Mutating a minibinder against a Rhizophagus clarus peptidase A2 domain-containing protein

The target is a peptidase A2 domain-containing protein from Rhizophagus clarus: MAQNYQQIISCENSENIMPYIWIWLRDCEGTMHRIKALVDSGCTNTTIGENFVKGLGLRTEKITNPHTVQTGNGPLEITHEIKMLTWFGTHKVDEELIRFEVGLVLTILIGMDIQHGNNWNKESDNGLIRTKYNSEIPLIGSEIYESAYAQYVFK

The starting minibinder is: MRRADPQPFRLERDGEEYYPFRLVLRDDRDNPELSILLPRSPGMTLEELERRGERKFERFLERFFER

Here is the predicted structure of the unmutated complex.
Amino acid sequence: MAQNYQQIISCENSENIMPYIWIWLRDCEGTMHRIKALVDSGCTNTTIGENFVKGLGLRTEKITNPHTVQTGNGPLEITHEIKMLTWFGTHKVDEELIRFEVGLVLTILIGMDIQHGNNWNKESDNGLIRTKYNSEIPLIGSEIYESAYAQYVFK
Amino acid sequence: MRRADPQPFRLERDGEEYYPFRLVLRDDRDNPELSILLPRSPGMTLEELERRGERKFERFLERFFER
Repeated sequence: MAQNYQQIISCENSENIMPYIWIWLRDCEGTMHRIKALVDSGCTNTTIGENFVKGLGLRTEKITNPHTVQTGNGPLEITHEIKMLTWFGTHKVDEELIRFEVGLVLTILIGMDIQHGNNWNKESDNGLIRTKYNSEIPLIGSEIYESAYAQYVFK
Repeated sequence: MRRADPQPFRLERDGEEYYPFRLVLRDDRDNPELSILLPRSPGMTLEELERRGERKFERFLERFFER
């Protein structure tokens, strides 16, 4: 019998910690998934990888006015989107309906549309993102994240 | 492909215990990571919970890879 436990051992105090956060999304059957997302200041519109959407079994919608983004591999036309109820944080789960453009990334990118729209302020010294409602979203690998995670997993 | 061991935790909003089944997809530049969070009903064994987690992972992977 396999145990599905993995201890997260990332206590980085350096400035090279990637700004990853956990977000929570439900699949087509209502099952909650916790997914690693990158807070990306170089990304204008929040984006989810097409394969993640397929894995969740969710349907996308065509964008009324498709647009093109520039990538390292040239222009990419963005034609589909999905709106999903999305939860952030580890102490308190705040629910928001988030618009995700569907892209060719392998991850989820939290773009400036969310960051600016909610006045996300990255407090790197505190290992968190503070929102306009004074909520705290811990960065993965921060001291705040490790404390909250231990409270929920190792009680 | 790796799986995380389940450990109970409680989401404050829901009040339910969830067992994370962690999946790390290999990629040379990005390591996409997700966990499927399954509630454990009273009386459900860990073996039964693992079987449900395996089924959920299998369905996710089939759709993820267009199978």

Every structure and binding outcome here is a computed prediction, with no measurement behind it.

1. In the starting design, our first baseline, binder Glu33 touches target Trp22 and forms a salt bridge with Lys36, while binder Leu37 pairs backbones with target Met32. Does binding survive Glu33Ser + Leu37Lys intact? No, it is predicted to weaken greatly. No reliable pose emerges, perhaps because serine loses the charge pairing and lysine suits a greasy neighbour poorly.

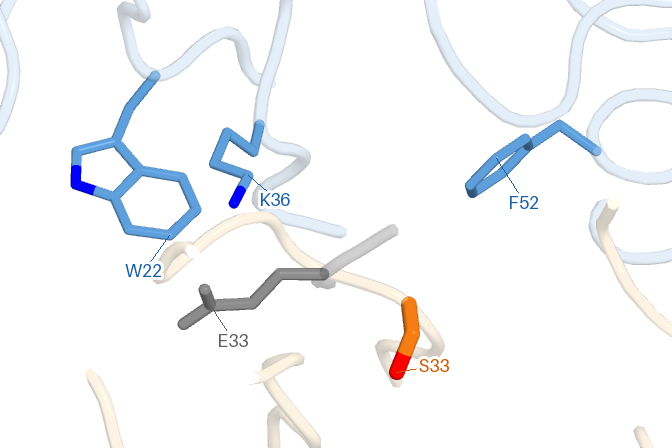
Glu33Ser on the baseline's pose, with the old side chain gray, the new one orange, and target Trp22, Lys36 and Phe52 blue. In every panel, a dashed line is a polar contact in that particular model; the description keeps to bonds found in a majority of the models.

2. Binder Phe9 touches target Tyr152 and Val153, Leu37 meets target Met32, and Arg63 lies against target Lys54, Gly55 and Gly57. Is Phe9Ile + Leu37Trp + Arg63Asp affinity-enhancing, affinity-reducing or affinity-neutral? Affinity-reducing, by prediction. Ile9 and Trp37 reach target Trp24, but the short Asp63 keeps only Lys54. Contacts lost as the binder shifts may outweigh the gains.

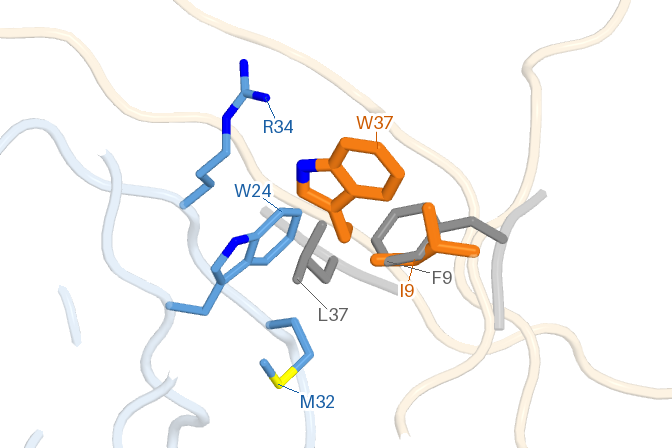
Leu37Trp and Phe9Ile in the variant's pose, with target Trp24, Met32 and Arg34.

3. Binder Pro20 has no steady contact, and Pro32 rests on target Phe52 and Leu106. Would Pro20Leu + Pro32Asn improve on the baseline? Yes, a predicted improvement, and it becomes the baseline. Leu20 reaches target Trp24, and Asn32 hydrogen-bonds to the target's Leu106 backbone. Both sit in strands, where removing proline may also help.

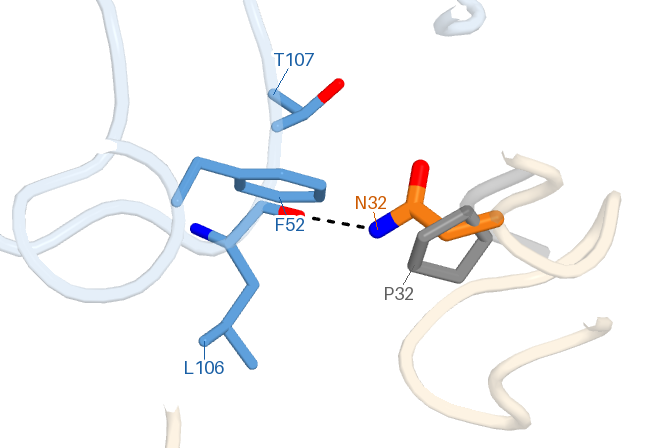
Pro32Asn with target Phe52, Leu106 and Thr107.

4. Binder Glu33 touches target Trp22 and pairs backbones with Lys36, while binder Arg63 now has a salt bridge to target Glu29. After Glu33Trp + Arg63Ser, does binding go down? Yes, predicted binding falls sharply. No dependable pose shows why, though tryptophan's bulk or serine's short reach could be responsible.

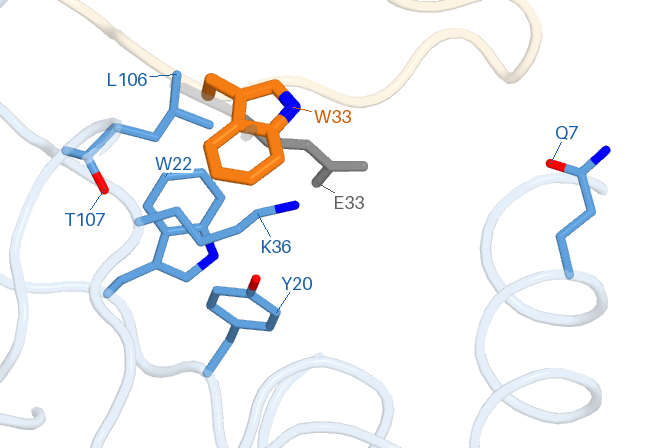
Glu33Trp with target Tyr20, Trp22 and Lys36.

5. On the binder's helix, Lys56 forms salt bridges with target Asp27 and Glu29, and Phe64 leans on target Asn51 and Phe52. Does binding withstand Lys56Leu + Phe64His? No, it is modelled as far weaker, and the pose is uncertain. Leucine cannot pair with acids, and histidine is more polar than phenylalanine, so either could hurt.

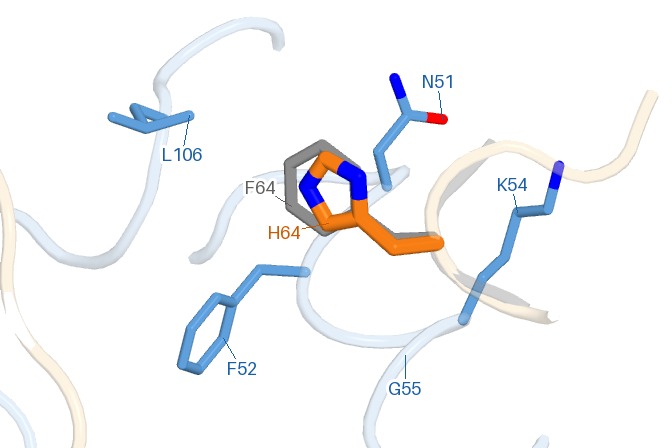
Phe64His with target Asn51, Phe52 and Lys54.

6. Binder Ile36 touches target His33, and Phe60 sits against target Phe52, Gly55 and Leu56. How would you categorise Ile36Leu + Phe60Tyr? It reduces predicted affinity. Leu36 keeps His33, while Tyr60 trades Phe52 for His33 in a shifted pose. The added hydroxyl may suit this largely nonpolar patch poorly.

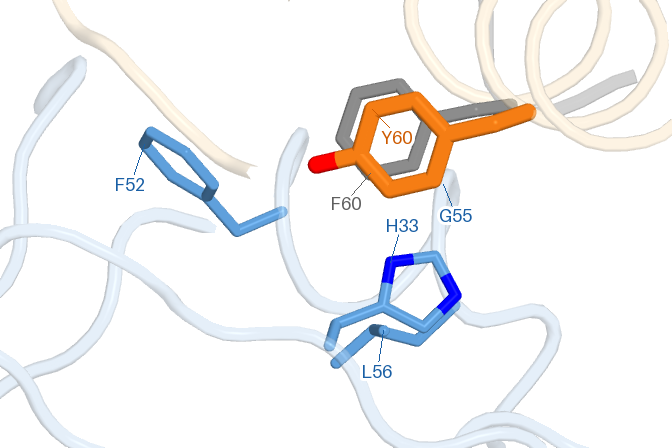
Phe60Tyr with target His33, Phe52, Gly55 and Leu56.

7. Binder Leu20 contacts target Trp24, and Phe64 contacts target Asn51 and Phe52. Would switching to Leu20Phe + Phe64Thr give a better binder? No, a large predicted setback. Phe20 retains Trp24, while Thr64 hydrogen-bonds to the Asn51 backbone but leaves Phe52. A polar bond may be a poor substitute for aromatic packing.

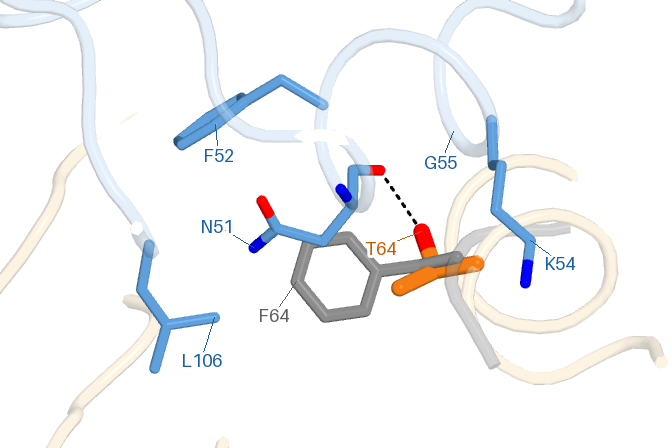
Phe64Thr with target Asn51, Phe52 and Gly55.

8. Binder Arg3 has no lasting contact, Leu37 meets target Trp24 and Met32, and Arg63 pairs with target Glu29. Does binding drop after Arg3Met + Leu37Trp + Arg63Val? Yes, steeply in the prediction, with no trustworthy pose. As in trial 2, Trp37 accompanies the loss of Arg63, so their effects cannot be separated.

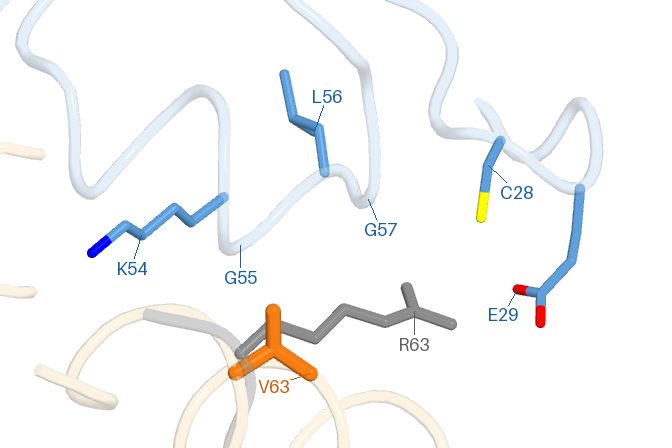
Arg63Val on the baseline's pose, with target Glu29, Lys54, Gly55 and Gly57.

9. Binder Leu11 touches target Phe154, and Phe60 covers target Phe52, Gly55 and Leu56. Does binding come through Leu11Trp + Phe60Trp intact? No, it is computed to be much weaker. Trp11 meets target Lys92 instead, and Trp60 hydrogen-bonds to the Gly55 backbone but loses Leu56. The larger rings may be what shifts the binder.

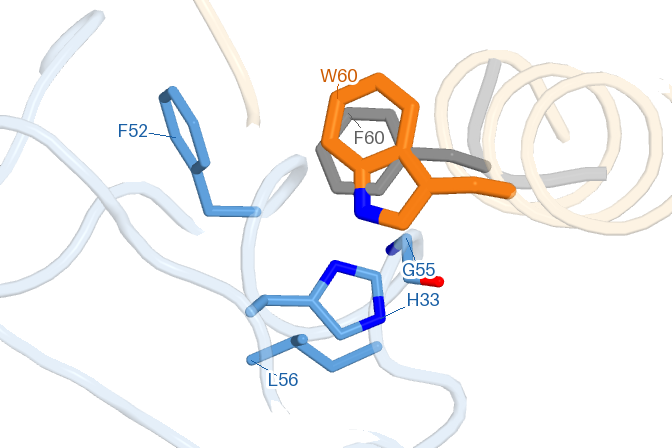
Phe60Trp with target His33, Phe52, Gly55 and Leu56.

10. Binder Phe9 touches target Ala150, Leu34 grazes target His33 through Ile35, and Ile36 meets target His33. Does Phe9Glu + Leu34Ile + Ile36Val enhance affinity, reduce it or leave it level? It enhances predicted affinity and becomes the baseline. Ile34 settles against target His33 and Ile35, Val36 keeps His33, and Glu9 makes little contact. Binder Ser35 gains a backbone hydrogen bond to target His33, suggesting that these beta-branched side chains seat the strand better.

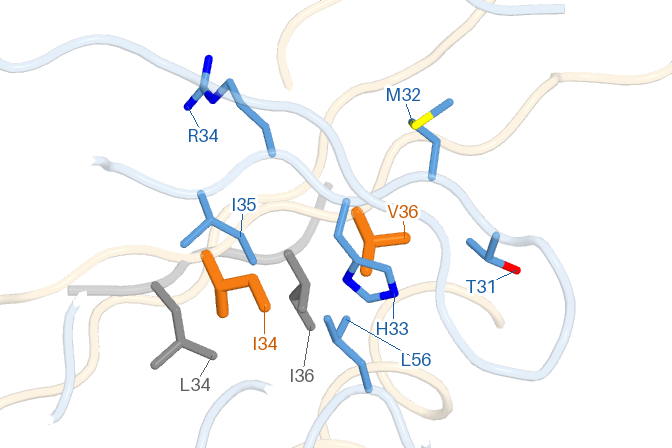
Leu34Ile and Ile36Val with target His33, Arg34 and Ile35.

11. Binder Glu33 touches target Trp22 and now pairs with Arg34. Binder Leu38 brushes target Thr31, and Glu66 has a backbone hydrogen bond to target Lys54. Would Glu33Asp + Leu38Ile + Glu66Ala be an upgrade? No, the predicted move is lateral, so the baseline stays. Asp33 keeps Trp22 and exchanges the salt bridge for backbone pairing with target Lys36, Ile38 makes no steady contact, and Ala66 keeps its bond. Neither glutamate side chain seems essential.

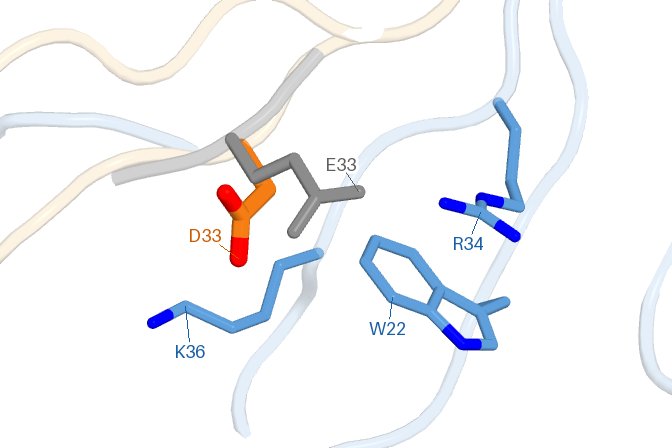
Glu33Asp with target Trp22, Arg34 and Lys36.

12. Binder Leu11 rests on target Ala150, while Asn32 touches target Phe52 and hydrogen-bonds to the Leu106 backbone. Does binding fall with Leu11Ala + Asn32Arg? Yes, the predicted fall is large. Ala11 only skims target Val153, and Arg32 keeps Phe52 without the hydrogen bond. Lost packing and lost bonding may both contribute.

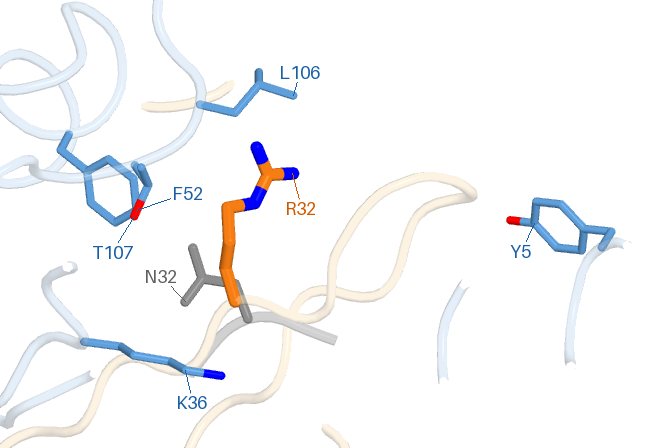
Asn32Arg with target Lys36, Phe52 and Leu106.

13. Binder Asp30, in a loop, touches target Ile9, and Glu33 meets target Trp22 and Arg34. Does binding survive Asp30Phe + Glu33Val intact? Yes, and it is predicted to improve, making this the baseline. The pose shifts, with Phe30 against target Asn51, Phe52 and Leu106, and Val33 still on Trp22. Added nonpolar contact probably outweighs the lost salt bridge.

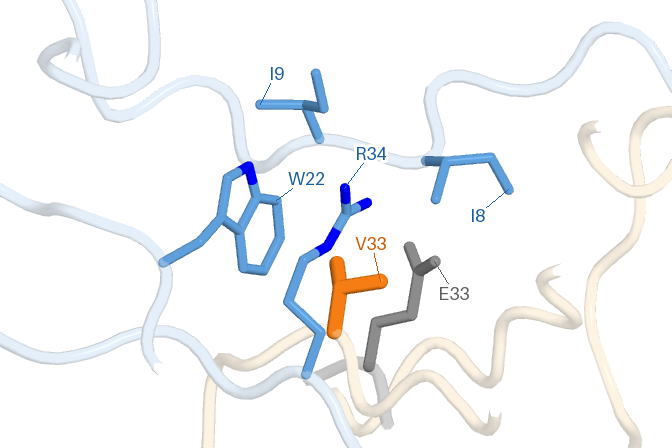
Glu33Val with target Ile8, Ile9, Trp22 and Arg34.

14. Binder Asp27 has no steady partner, while Lys56 pairs with the target's Asp27 and Glu29 and hydrogen-bonds to its Thr31. How would you classify Asp27Gln + Lys56Asn? Strongly affinity-reducing, as computed. Gln27 grazes target Leu106, and Asn56 hydrogen-bonds to target Asp27 and His33. Although binder Arg59 picks up Glu29, this result and trial 5 suggest that the positive charge belongs at position 56.

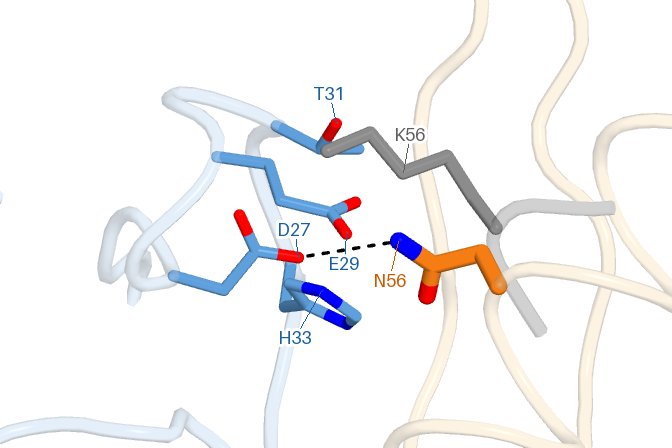
Lys56Asn with target Asp27, Glu29, Thr31 and His33.

15. Binder Asn31 has a backbone hydrogen bond to target Lys36, while binder Tyr19 and Arg59 lack stable contacts. Would Tyr19Phe + Asn31Glu + Arg59Lys beat the baseline? No, a predicted setback. Lys59 forms a salt bridge with target Glu29, but Glu31 hardly reaches Lys36. Binder Phe30 also slips off target Asn51 and Phe52, which may explain the decline.

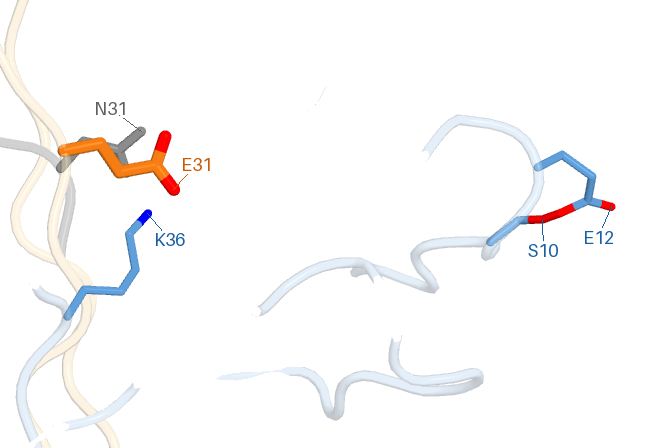
Asn31Glu with target Ser10, Glu12 and Lys36.

16. Binder Asp28 has no regular contact, Arg29 touches target Leu106, and Arg63 lies on target Gly55 and Gly57, hydrogen-bonding to the Gly55 backbone. After Asp28Glu + Arg29Gly + Arg63Gly, does binding go down? Yes, it is expected to. Glu28 finds no steady partner, and both glycines make only faint contact. Removing the arginines probably costs packing and may loosen the loop and helix.

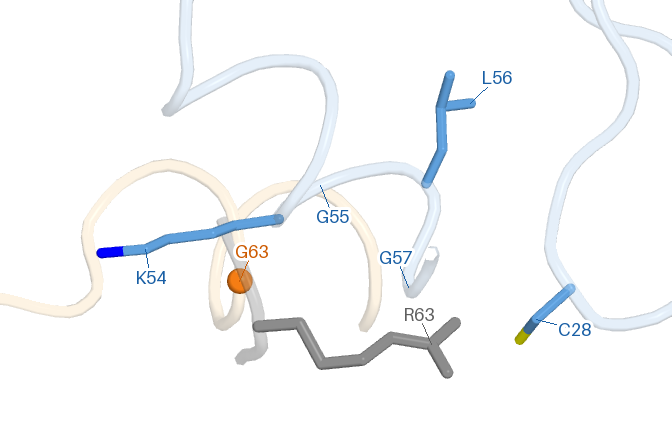
Arg63Gly with target Lys54, Gly55 and Gly57.

17. Binder Arg13 lies on target Tyr152 and Phe154, Arg26 brushes target Ile8 and Ser10, and Arg63 meets target Gly55 and Gly57. Does binding hold up under Arg13Ile + Arg26Val + Arg63Gly? No, it weakens in the prediction. Val26 pairs backbones with Tyr152 and Phe154, but Ile13 disengages, Gly63 scarcely makes contact, and binder Phe30 leaves target Asn51 and Phe52. The new bonds apparently cannot repay the lost packing.

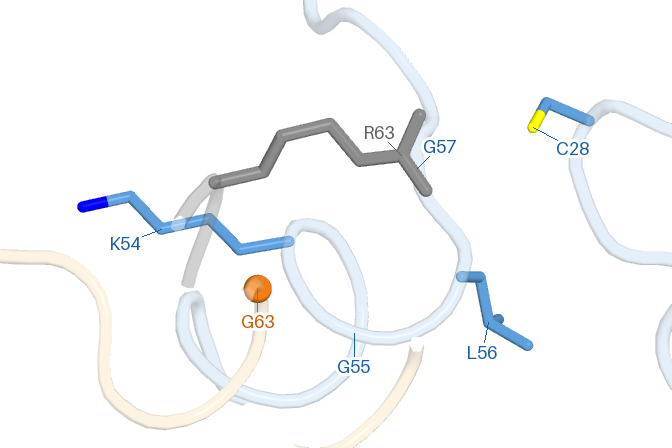
Arg63Gly with target Cys28, Gly55 and Leu56.

The best design comes from trial 13 and is predicted to bind far better than the start. It carries Phe9Glu + Pro20Leu + Asp30Phe + Pro32Asn + Glu33Val + Leu34Ile + Ile36Val: MRRADPQPERLERDGEEYYLFRLVLRDDRFNNVISVLLPRSPGMTLEELERRGERKFERFLERFFER

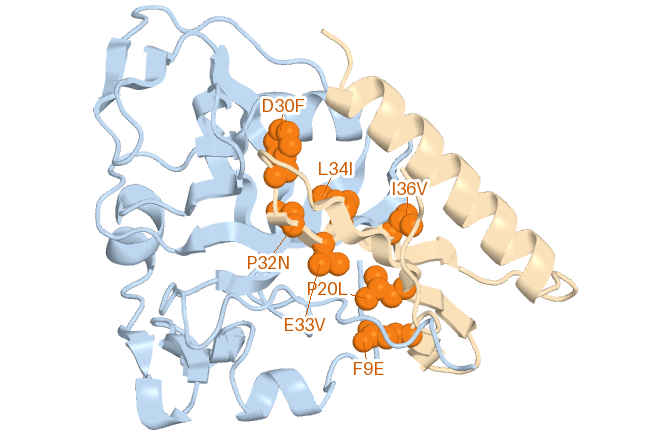
The final complex, with the target pale blue, the binder pale orange and the side chains changed from the start as orange spheres.

Because mutations always come in groups here, each position's role is an inference. The predictions favor a binder strand, residues 31 to 37, hydrogen-bonded along target Met32 to Lys36. It pairs a compact polar Asn32 with beta-branched Val33, Ile34 and Val36, which meet target Trp22, Ile35 and His33 respectively. They also favor nonpolar cover: binder Leu20 on target Trp24, Phe30 and Phe64 around target Phe52, and Phe60 on target Gly55 and Leu56. On the helix, they prefer a positive Lys56 facing target Asp27 and Glu29, and a long Arg63 reaching the target's Gly55 backbone.

The changes to avoid, on these predictions, are removing the charge at binder position 56, shortening Arg63, enlarging Phe60, making position 64 polar, and putting lysine or tryptophan in place of Leu37.